Side-chain replacements in a minibinder against a bacterial ACT domain-containing protein

A phenylalanine on one helix of the target, a bacterial ACT domain-containing protein, lay at the centre of the site covered by the strands of an 84-residue minibinder. All structures and effects described here were predicted by modelling, and none was tested experimentally.

Target sequence: MFKIMKLKQLAFVVPNRVGLLSELTTFLANGKINIEALCAYGRGPEGVFMIVTDNNAKAKKILTQMGAEVKTEEVIAVELPNRPGQLQKVARKVSEADVDIQYVYVSPAKGRMTVVFKTADDKKILRALKK

Starting binder sequence: MPTKEEAFDALARGDVEPLKELLRRNPNEILSFEYRSAGGNTFRVSLQVKDGKLAAVMILSFENPKEAERLYRIVKAKRKELNQ

In silico complex, binder last:
């Protein structure tokens, strides 16, 4: 049984460099902000970040103070058992509903995983997954 | 009292004392400012202060990321001295 949630993520791009993640996460940790899900990758001179936190408003304030242009975006999160085939079941439902997925990232935990979908049509994916 | 930019510029030259004083006077704040180097490049600098000590640093420039990295390495090399 899927647990489906609308969440908000913070998306931002900053210049890439050694130590970027270490310093950024220290800023948030000292602000007593927990990162619940993260996708980060380098793209040439840029570091690309998507994060879900337990206090997005405070996280956004800190990130903006550091000079990042931060977007708050809606995403669809699905909690699944962390077992073979579980993501395939969700992906099939999404494909059958003709939903265009922009990207997906996964935050695993013991026995469970949270799958975060960024799509162009949140209503469509929500209907597909609630069936 | 030095400005944030003056204190950071002193650090970039190896003199930690102006920044140590600024950290002590702003013991639990995030200090953010624009830093202009001698070459005219600008950087967004953010210093996280916890209990009067430097806890984290972010130096950002899309225009000159190599110089931002060099400045970061200077701060990293001086972090223990700043925090003693």
């Amino acid at each position: 049984m899927f647990k489906i949630m609308k969440l908000k993520q913070l998306a931002f791009v900053v210049p890439n460099r050694v130590g970027l993640l270490s310093e950024l996460t220290t800023f948030l940790a000292n602000g007593k902000i927990n990162i619940e899900a993260l996708c980060a990758y380098g793209r040439g001179p840029e570091g690309v970040f998507m994060i879900v936190t337990d206090n997005n408003a405070k996280a956004k304030k800190i990130l903006t103070q550091m000079g990042a242009e931060v977007k708050t975006e809606e995403v669809i999160a699905v909690e699944l058992p962390n077992r073979p085939g579980q993501l395939q079941k969700v992906a099939r439902k999404v494909s059958e509903a003709d939903v265009d997925i922009q990207y997906v990232y996964v935050s695993p935990a013991k026995g469970r995983m949270t799958v975060v979908f960024k799509t162009a049509d949140d209503k469509k994916i929500l209907r597909a997954l609630k069936k | 009292m030095p400005t944030k930019e003056e204190a950071f510029d002193a650090l970039a030259r190896g003199d930690v004392e102006p920044l140590k004083e600024l950290l002590r006077r702003n013991p639990n704040e995030i200090l953010s400012f624009e830093y202009r180097s001698a070459g005219g490049n600008t950087f967004r600098v953010s210093l996280q202060v916890k209990d009067g000590k430097l806890a984290a640093v972010m130096i950002l420039s899309f225009e000159n990321p190599k110089e931002a990295e060099r400045l970061y390495r200077i701060v990293k090399a001086k972090r223990k001295e700043l925090n003693q």

That phenylalanine, Phe27, shared its helix with Leu20, Glu23, Thr26 and Asn30. The site also took in a strand bearing Val14 and Pro15, the loop at Arg17, and a helix ending in Gln65 and Met66.

(1) The first design had tyrosine in place of Gln48, a residue of the binder's second strand that packed against target Phe27 and Asn30 and hydrogen-bonded to the Phe27 backbone and to Asn30. Compared with the starting design, it was predicted to have reduced affinity. Tyrosine kept the packing but traded those bonds for one to the Asn30 backbone, probably a poorer fit than the glutamine amide offered.

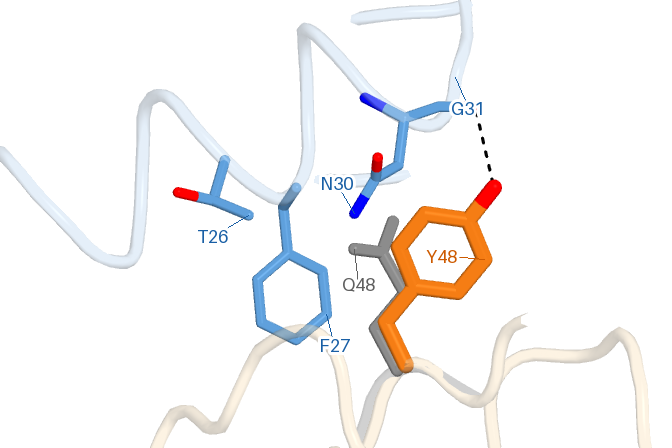
Tyrosine in place of Gln48 near target Phe27 and Asn30, with the old side chain gray, the new one orange and target residues blue. The close-ups each come from a single predicted structure, whose polar contacts are dashed; a bond that most other predictions lack is treated as absent in the text.

(2) Serine was put in place of Met58, which lay on the binder's third strand against target Leu20, Glu23, Leu24, Phe27 and Met66. The expectation from modelling was stronger binding, and this became the best design so far. Serine touched only Glu23 and Phe27, hydrogen-bonding to the former, while binder Val57 and Tyr72 lost their bonds to Glu23. Methionine may have crowded the interface despite its wider contacts.

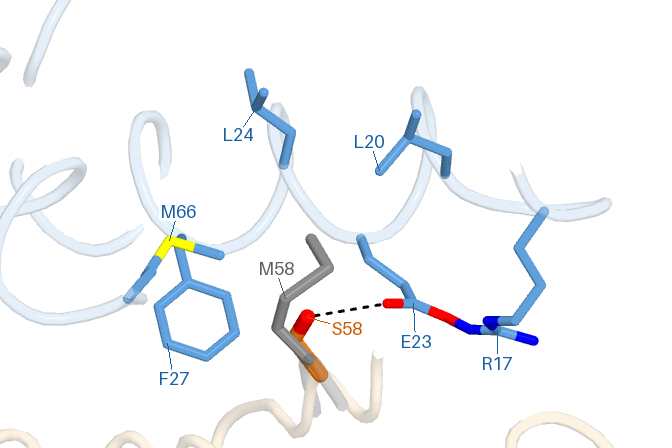
Serine in place of Met58, near target Leu20, Glu23, Phe27 and Met66.

(3) Glutamine was tried in place of Glu69, on the binder's third helix, which only grazed target Arg17 and Val18. With glutamine present, the modelled hold on the target loosened greatly. The new side chain packed against Arg17, so the contacts did not explain the loss. Removing a negative charge near the arginine was a possible cause.

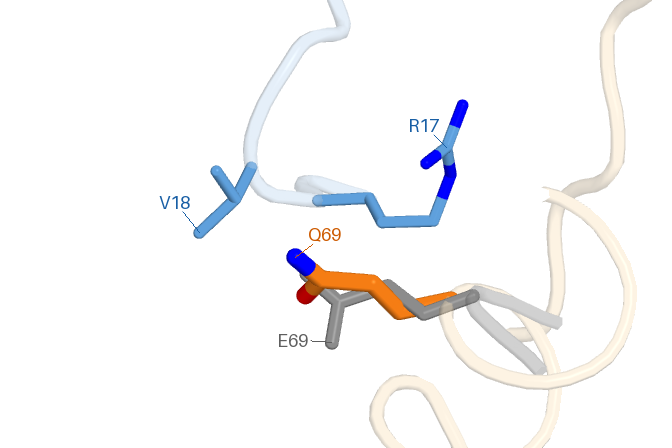
Glutamine in place of Glu69, near target Arg17 and Val18.

(4) This design carried tryptophan in place of Phe62, a binder loop residue resting on target Val14, Pro15, Pro45 and Glu46. The change seemed to help predicted binding and was carried forward with Ser58. Tryptophan kept these contacts except Pro45, and binder Arg44 hydrogen-bonded to the target's Gln65 backbone. The broader ring may have covered the nonpolar Val14 and Pro15 more fully.

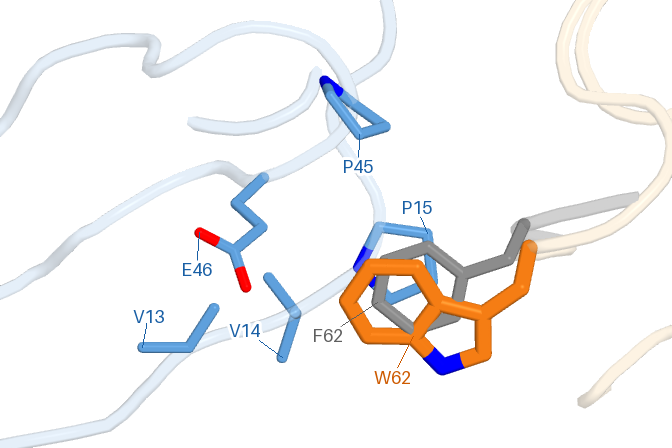
Tryptophan in place of Phe62, near target Val14, Pro15, Pro45 and Glu46.

(5) Methionine was placed at Leu60, which packed from the binder's third strand against target Val14 and Pro15. The replacement left computed binding about unchanged, and leucine was retained. Methionine touched the same residues, as might be expected of a similarly sized hydrophobic side chain.

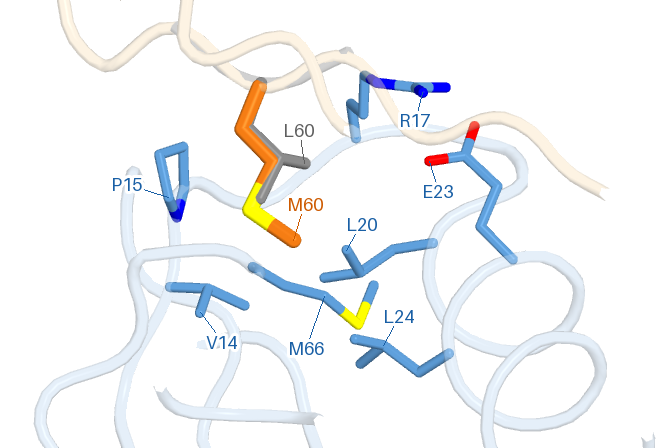
Methionine in place of Leu60, near target Val14 and Pro15.

(6) The next design combined methionine in place of Ser32, histidine in place of Val57, phenylalanine in place of Leu60 and tyrosine in place of Glu69. On the target, Ser32 had hydrogen-bonded to the Gln65 backbone and Leu60 had met Val14 and Pro15, while Val57 and Glu69 made only glancing contact. Affinity was predicted to fall far below that of the best design so far. Phe60 additionally reached target Leu20 and Met66, Tyr69 met Val18, and His57 remained peripheral. Met32 merely packed against Gln65, whose backbone also lost binder Arg44 as a partner but gained Ser46. Altered hydrogen bonding or the lost charge may have contributed, but no single replacement could be blamed.

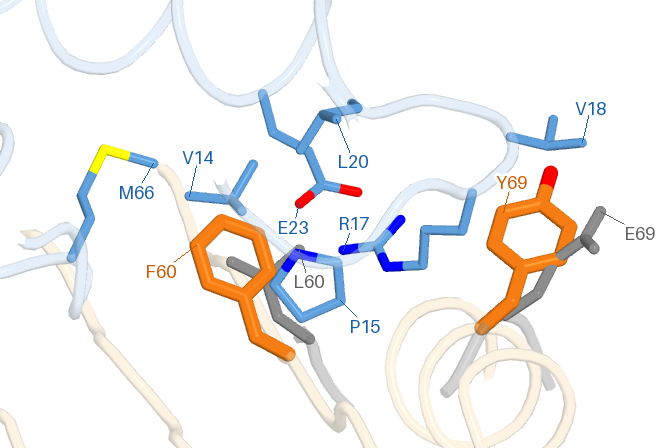
Phenylalanine in place of Leu60 and tyrosine in place of Glu69, near target Val14, Pro15, Arg17 and Val18.

(7) Glycine was put in place of the binder's Met1, which had no lasting contact with the target. The computed estimate was essentially unchanged binding, and methionine stayed. Glycine likewise remained clear of the interface.

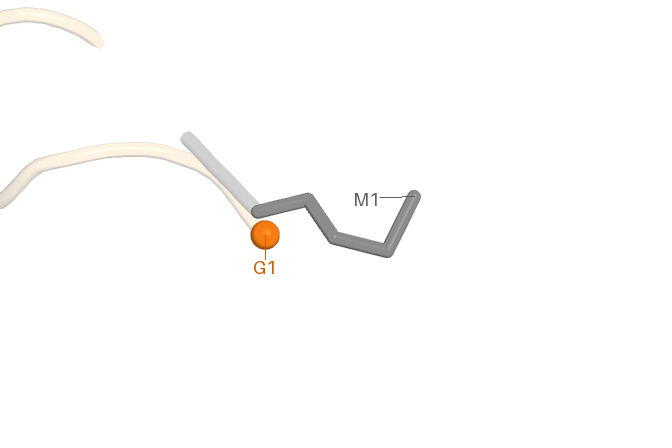
Glycine in place of Met1, with no target residue close enough to be drawn.

(8) Tyrosine in place of Gln48 was revisited, now alongside Ser58 and Trp62, where glutamine still hydrogen-bonded to target Asn30 and the Phe27 backbone. With tyrosine present, the predicted hold was far looser. The binder could not be placed reliably, so no new contacts could be assigned. Both tyrosine designs suggested that this position suited the slimmer amide.

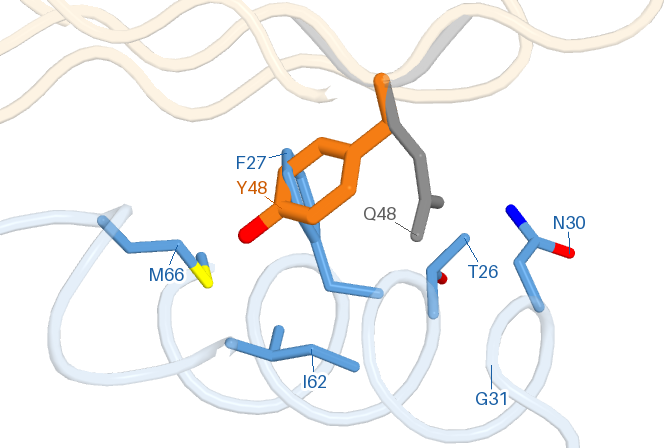
Tyrosine in place of Gln48, laid onto the earlier design's pose near target Phe27 and Asn30.

(9) Leucine was tried in place of Ala56, whose methyl group on the binder's third strand lay against target Phe27. The change appeared to hurt modelled binding severely. No dependable arrangement of the complex emerged, perhaps because the space beside the ring was too tight for leucine.

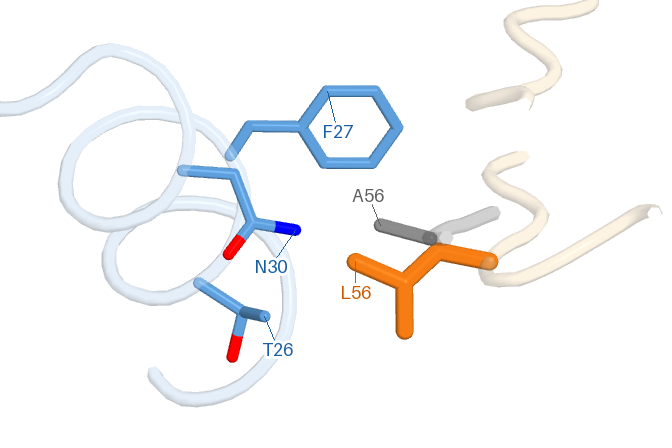
Leucine in place of Ala56, near target Thr26, Phe27 and Asn30.

(10) This design had glycine in place of binder Ser58, which touched target Phe27 and hydrogen-bonded to Glu23. It left predicted binding much as it was, and serine was kept. Glycine only brushed Glu23, Phe27 and Met66, while binder Ser46 gained a bond to the Gln65 backbone. The earlier advantage over methionine therefore probably owed more to small size than to the serine hydroxyl.

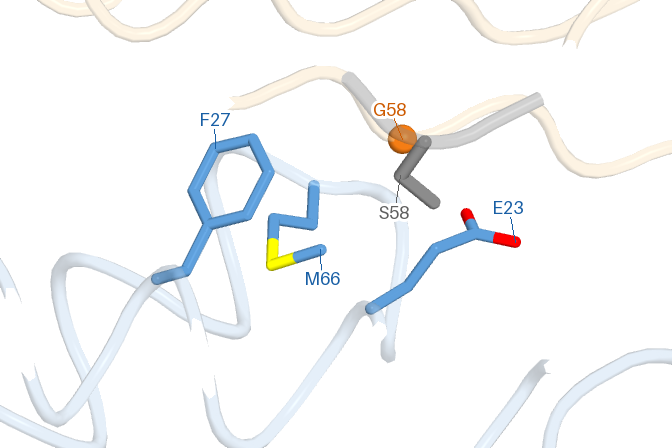
Glycine in place of Ser58, near target Glu23, Phe27 and Met66.

(11) Tyrosine was put in place of Ser46, on the binder's second strand against target Phe27 and Met66. Relative to the best design so far, a large loss of affinity was predicted. The binder's position became uncertain, plausibly because an aromatic ring could not fit where serine had sat.

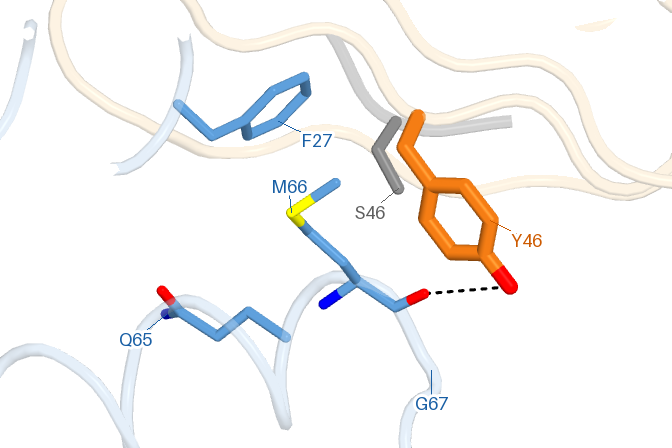
Tyrosine in place of Ser46, near target Phe27, Gln65 and Met66.

(12) Tyrosine in place of Arg44 was combined with phenylalanine in place of Ala56, aspartate in place of Val57 and histidine in place of Pro65. On the target, Arg44 had hydrogen-bonded to the Gln65 backbone and packed against Met66 and Gly67, and Ala56 had touched Phe27; Val57 lay loosely by Glu23 and Phe27, and Pro65 by Asn16 and Arg17. Much weaker binding was expected from the model, which gave no trustworthy pose. Bulk at position 56 was a suspect, given the leucine result, but the effects could not be separated.

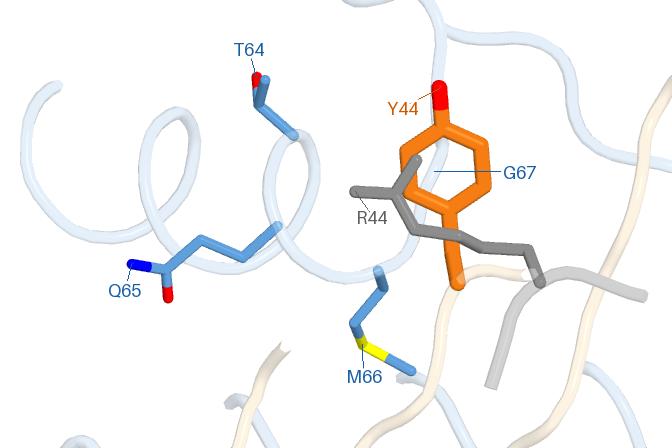
Tyrosine in place of Arg44, near target Gln65, Met66 and Gly67.

(13) Threonine was tried in place of Ile59, on the binder's third strand, whose backbone hydrogen-bonded to target Arg17. With threonine present, the computed hold stayed about level, and isoleucine was retained. Thr59 added a backbone bond to Glu23 and a side-chain bond to Arg17, which may only have offset the cost of displacing water from these polar groups.

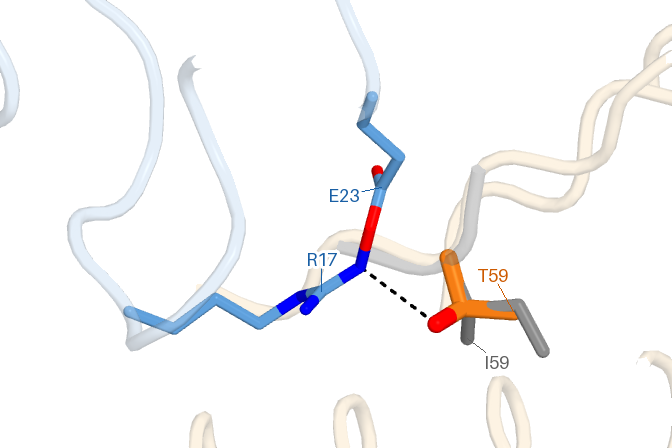
Threonine in place of Ile59, near target Arg17 and Glu23.

(14) This design had proline in place of Lys4, glutamate in place of Arg25, valine in place of Ile59 and isoleucine in place of Tyr72. Lys4 and Arg25, on the binder's first and second helices, had no steady target contact; Ile59 bonded through its backbone to target Arg17, and Tyr72 packed against Glu23. Together the changes seemed to help predicted binding, and all were carried forward. The Val59 backbone bonded to both Arg17 and Glu23, Ile72 only skimmed them, and Pro4 and Glu25 stayed off the interface. No replacement could be credited alone, and the same added backbone bond had brought no clear gain with threonine.

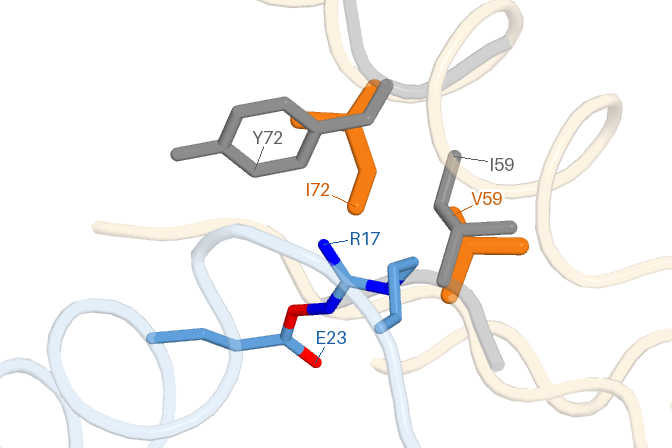
Valine in place of Ile59 and isoleucine in place of Tyr72, near target Arg17 and Glu23.

(15) Proline was put in place of Ile30, which packed from the binder's first strand against target Phe27, Ile62 and Gln65. It sharply weakened modelled binding, and the complex could not be resolved with confidence. Proline presumably gave up hydrophobic packing and, lacking a backbone amide hydrogen, may have distorted the strand.

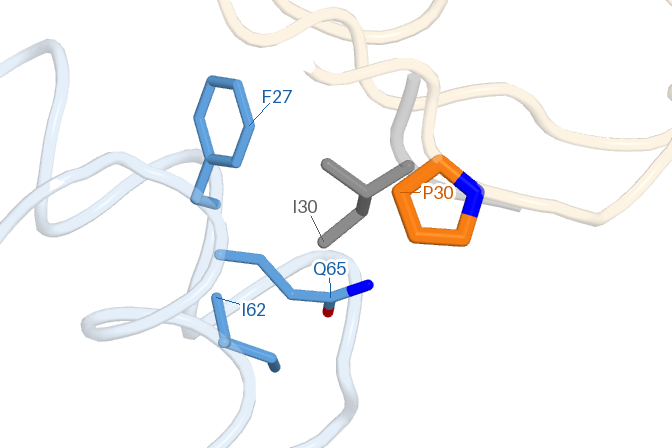
Proline in place of Ile30, laid onto the earlier design's pose near target Phe27, Ile62 and Gln65.

(16) Alanine was tried in place of Leu23, on the binder's second helix and without persistent target contact. It was predicted to preserve roughly the affinity of the best design so far, which was kept. Alanine also stayed out of contact, consistent with the small effect.

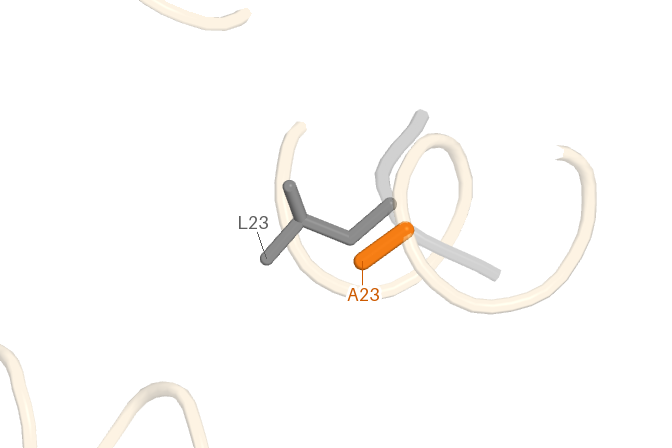
Alanine in place of Leu23, with no target residue close enough to be drawn.

(17) Methionine in place of Leu60, which still lay against target Val14 and Pro15, was examined in the newer background. The model suggested little change in binding, and leucine stayed. Methionine kept the same partners, while binder Trp62 reached target Val13 and Val59 lost its backbone bond to Glu23. Either hydrophobic side chain appeared adequate.

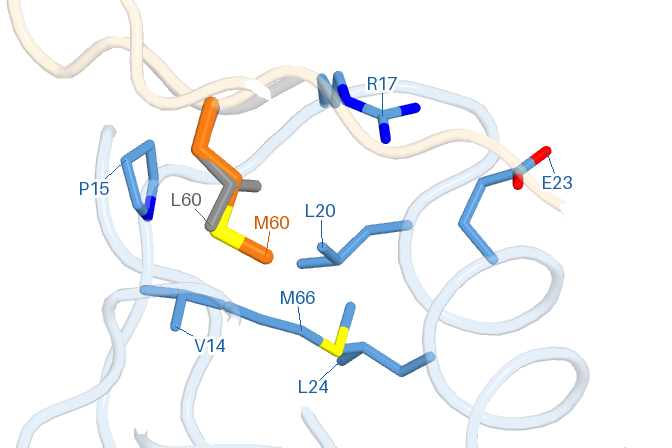
Methionine in place of Leu60, near target Val14, Pro15 and Leu20.

The best design overall was design 14, which differed from the start by Pro4, Glu25, Ser58, Val59, Trp62 and Ile72. It was predicted to bind far better than the starting design, with a confidently modelled interface.

Final binder sequence: MPTPEEAFDALARGDVEPLKELLRENPNEILSFEYRSAGGNTFRVSLQVKDGKLAAVSVLSWENPKEAERLIRIVKAKRKELNQ

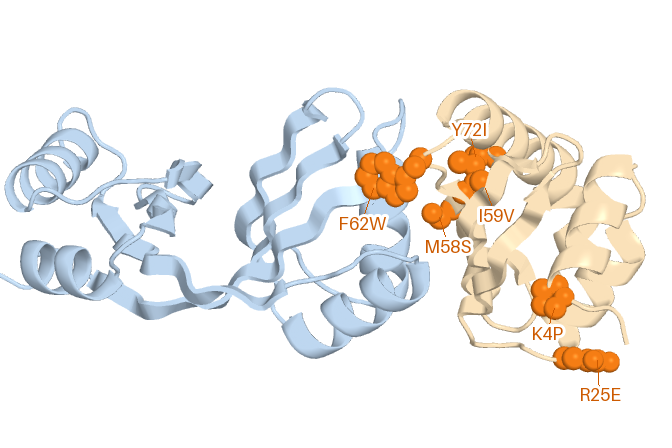
The final complex, with the target pale blue, the binder pale orange and side chains that differ from the start shown as orange spheres.

Overall, the predictions favored a close fit around target Phe27, with small side chains at binder positions 46, 56 and 58, hydrophobic Ile30 alongside, and Gln48 hydrogen-bonding to Asn30 and the Phe27 backbone. Over target Val14 and Pro15 they favored tryptophan at 62 and accepted leucine or methionine at 60. Near target Arg17 they favored glutamate at 69, while position 59 bonded through its backbone and tolerated several branched side chains. Binder Ser32 and Arg44 held the target's Gln65 backbone, although neither was tested alone. The changes to avoid, by these predictions, were added bulk beside Phe27, proline at 30 and loss of the acid at 69.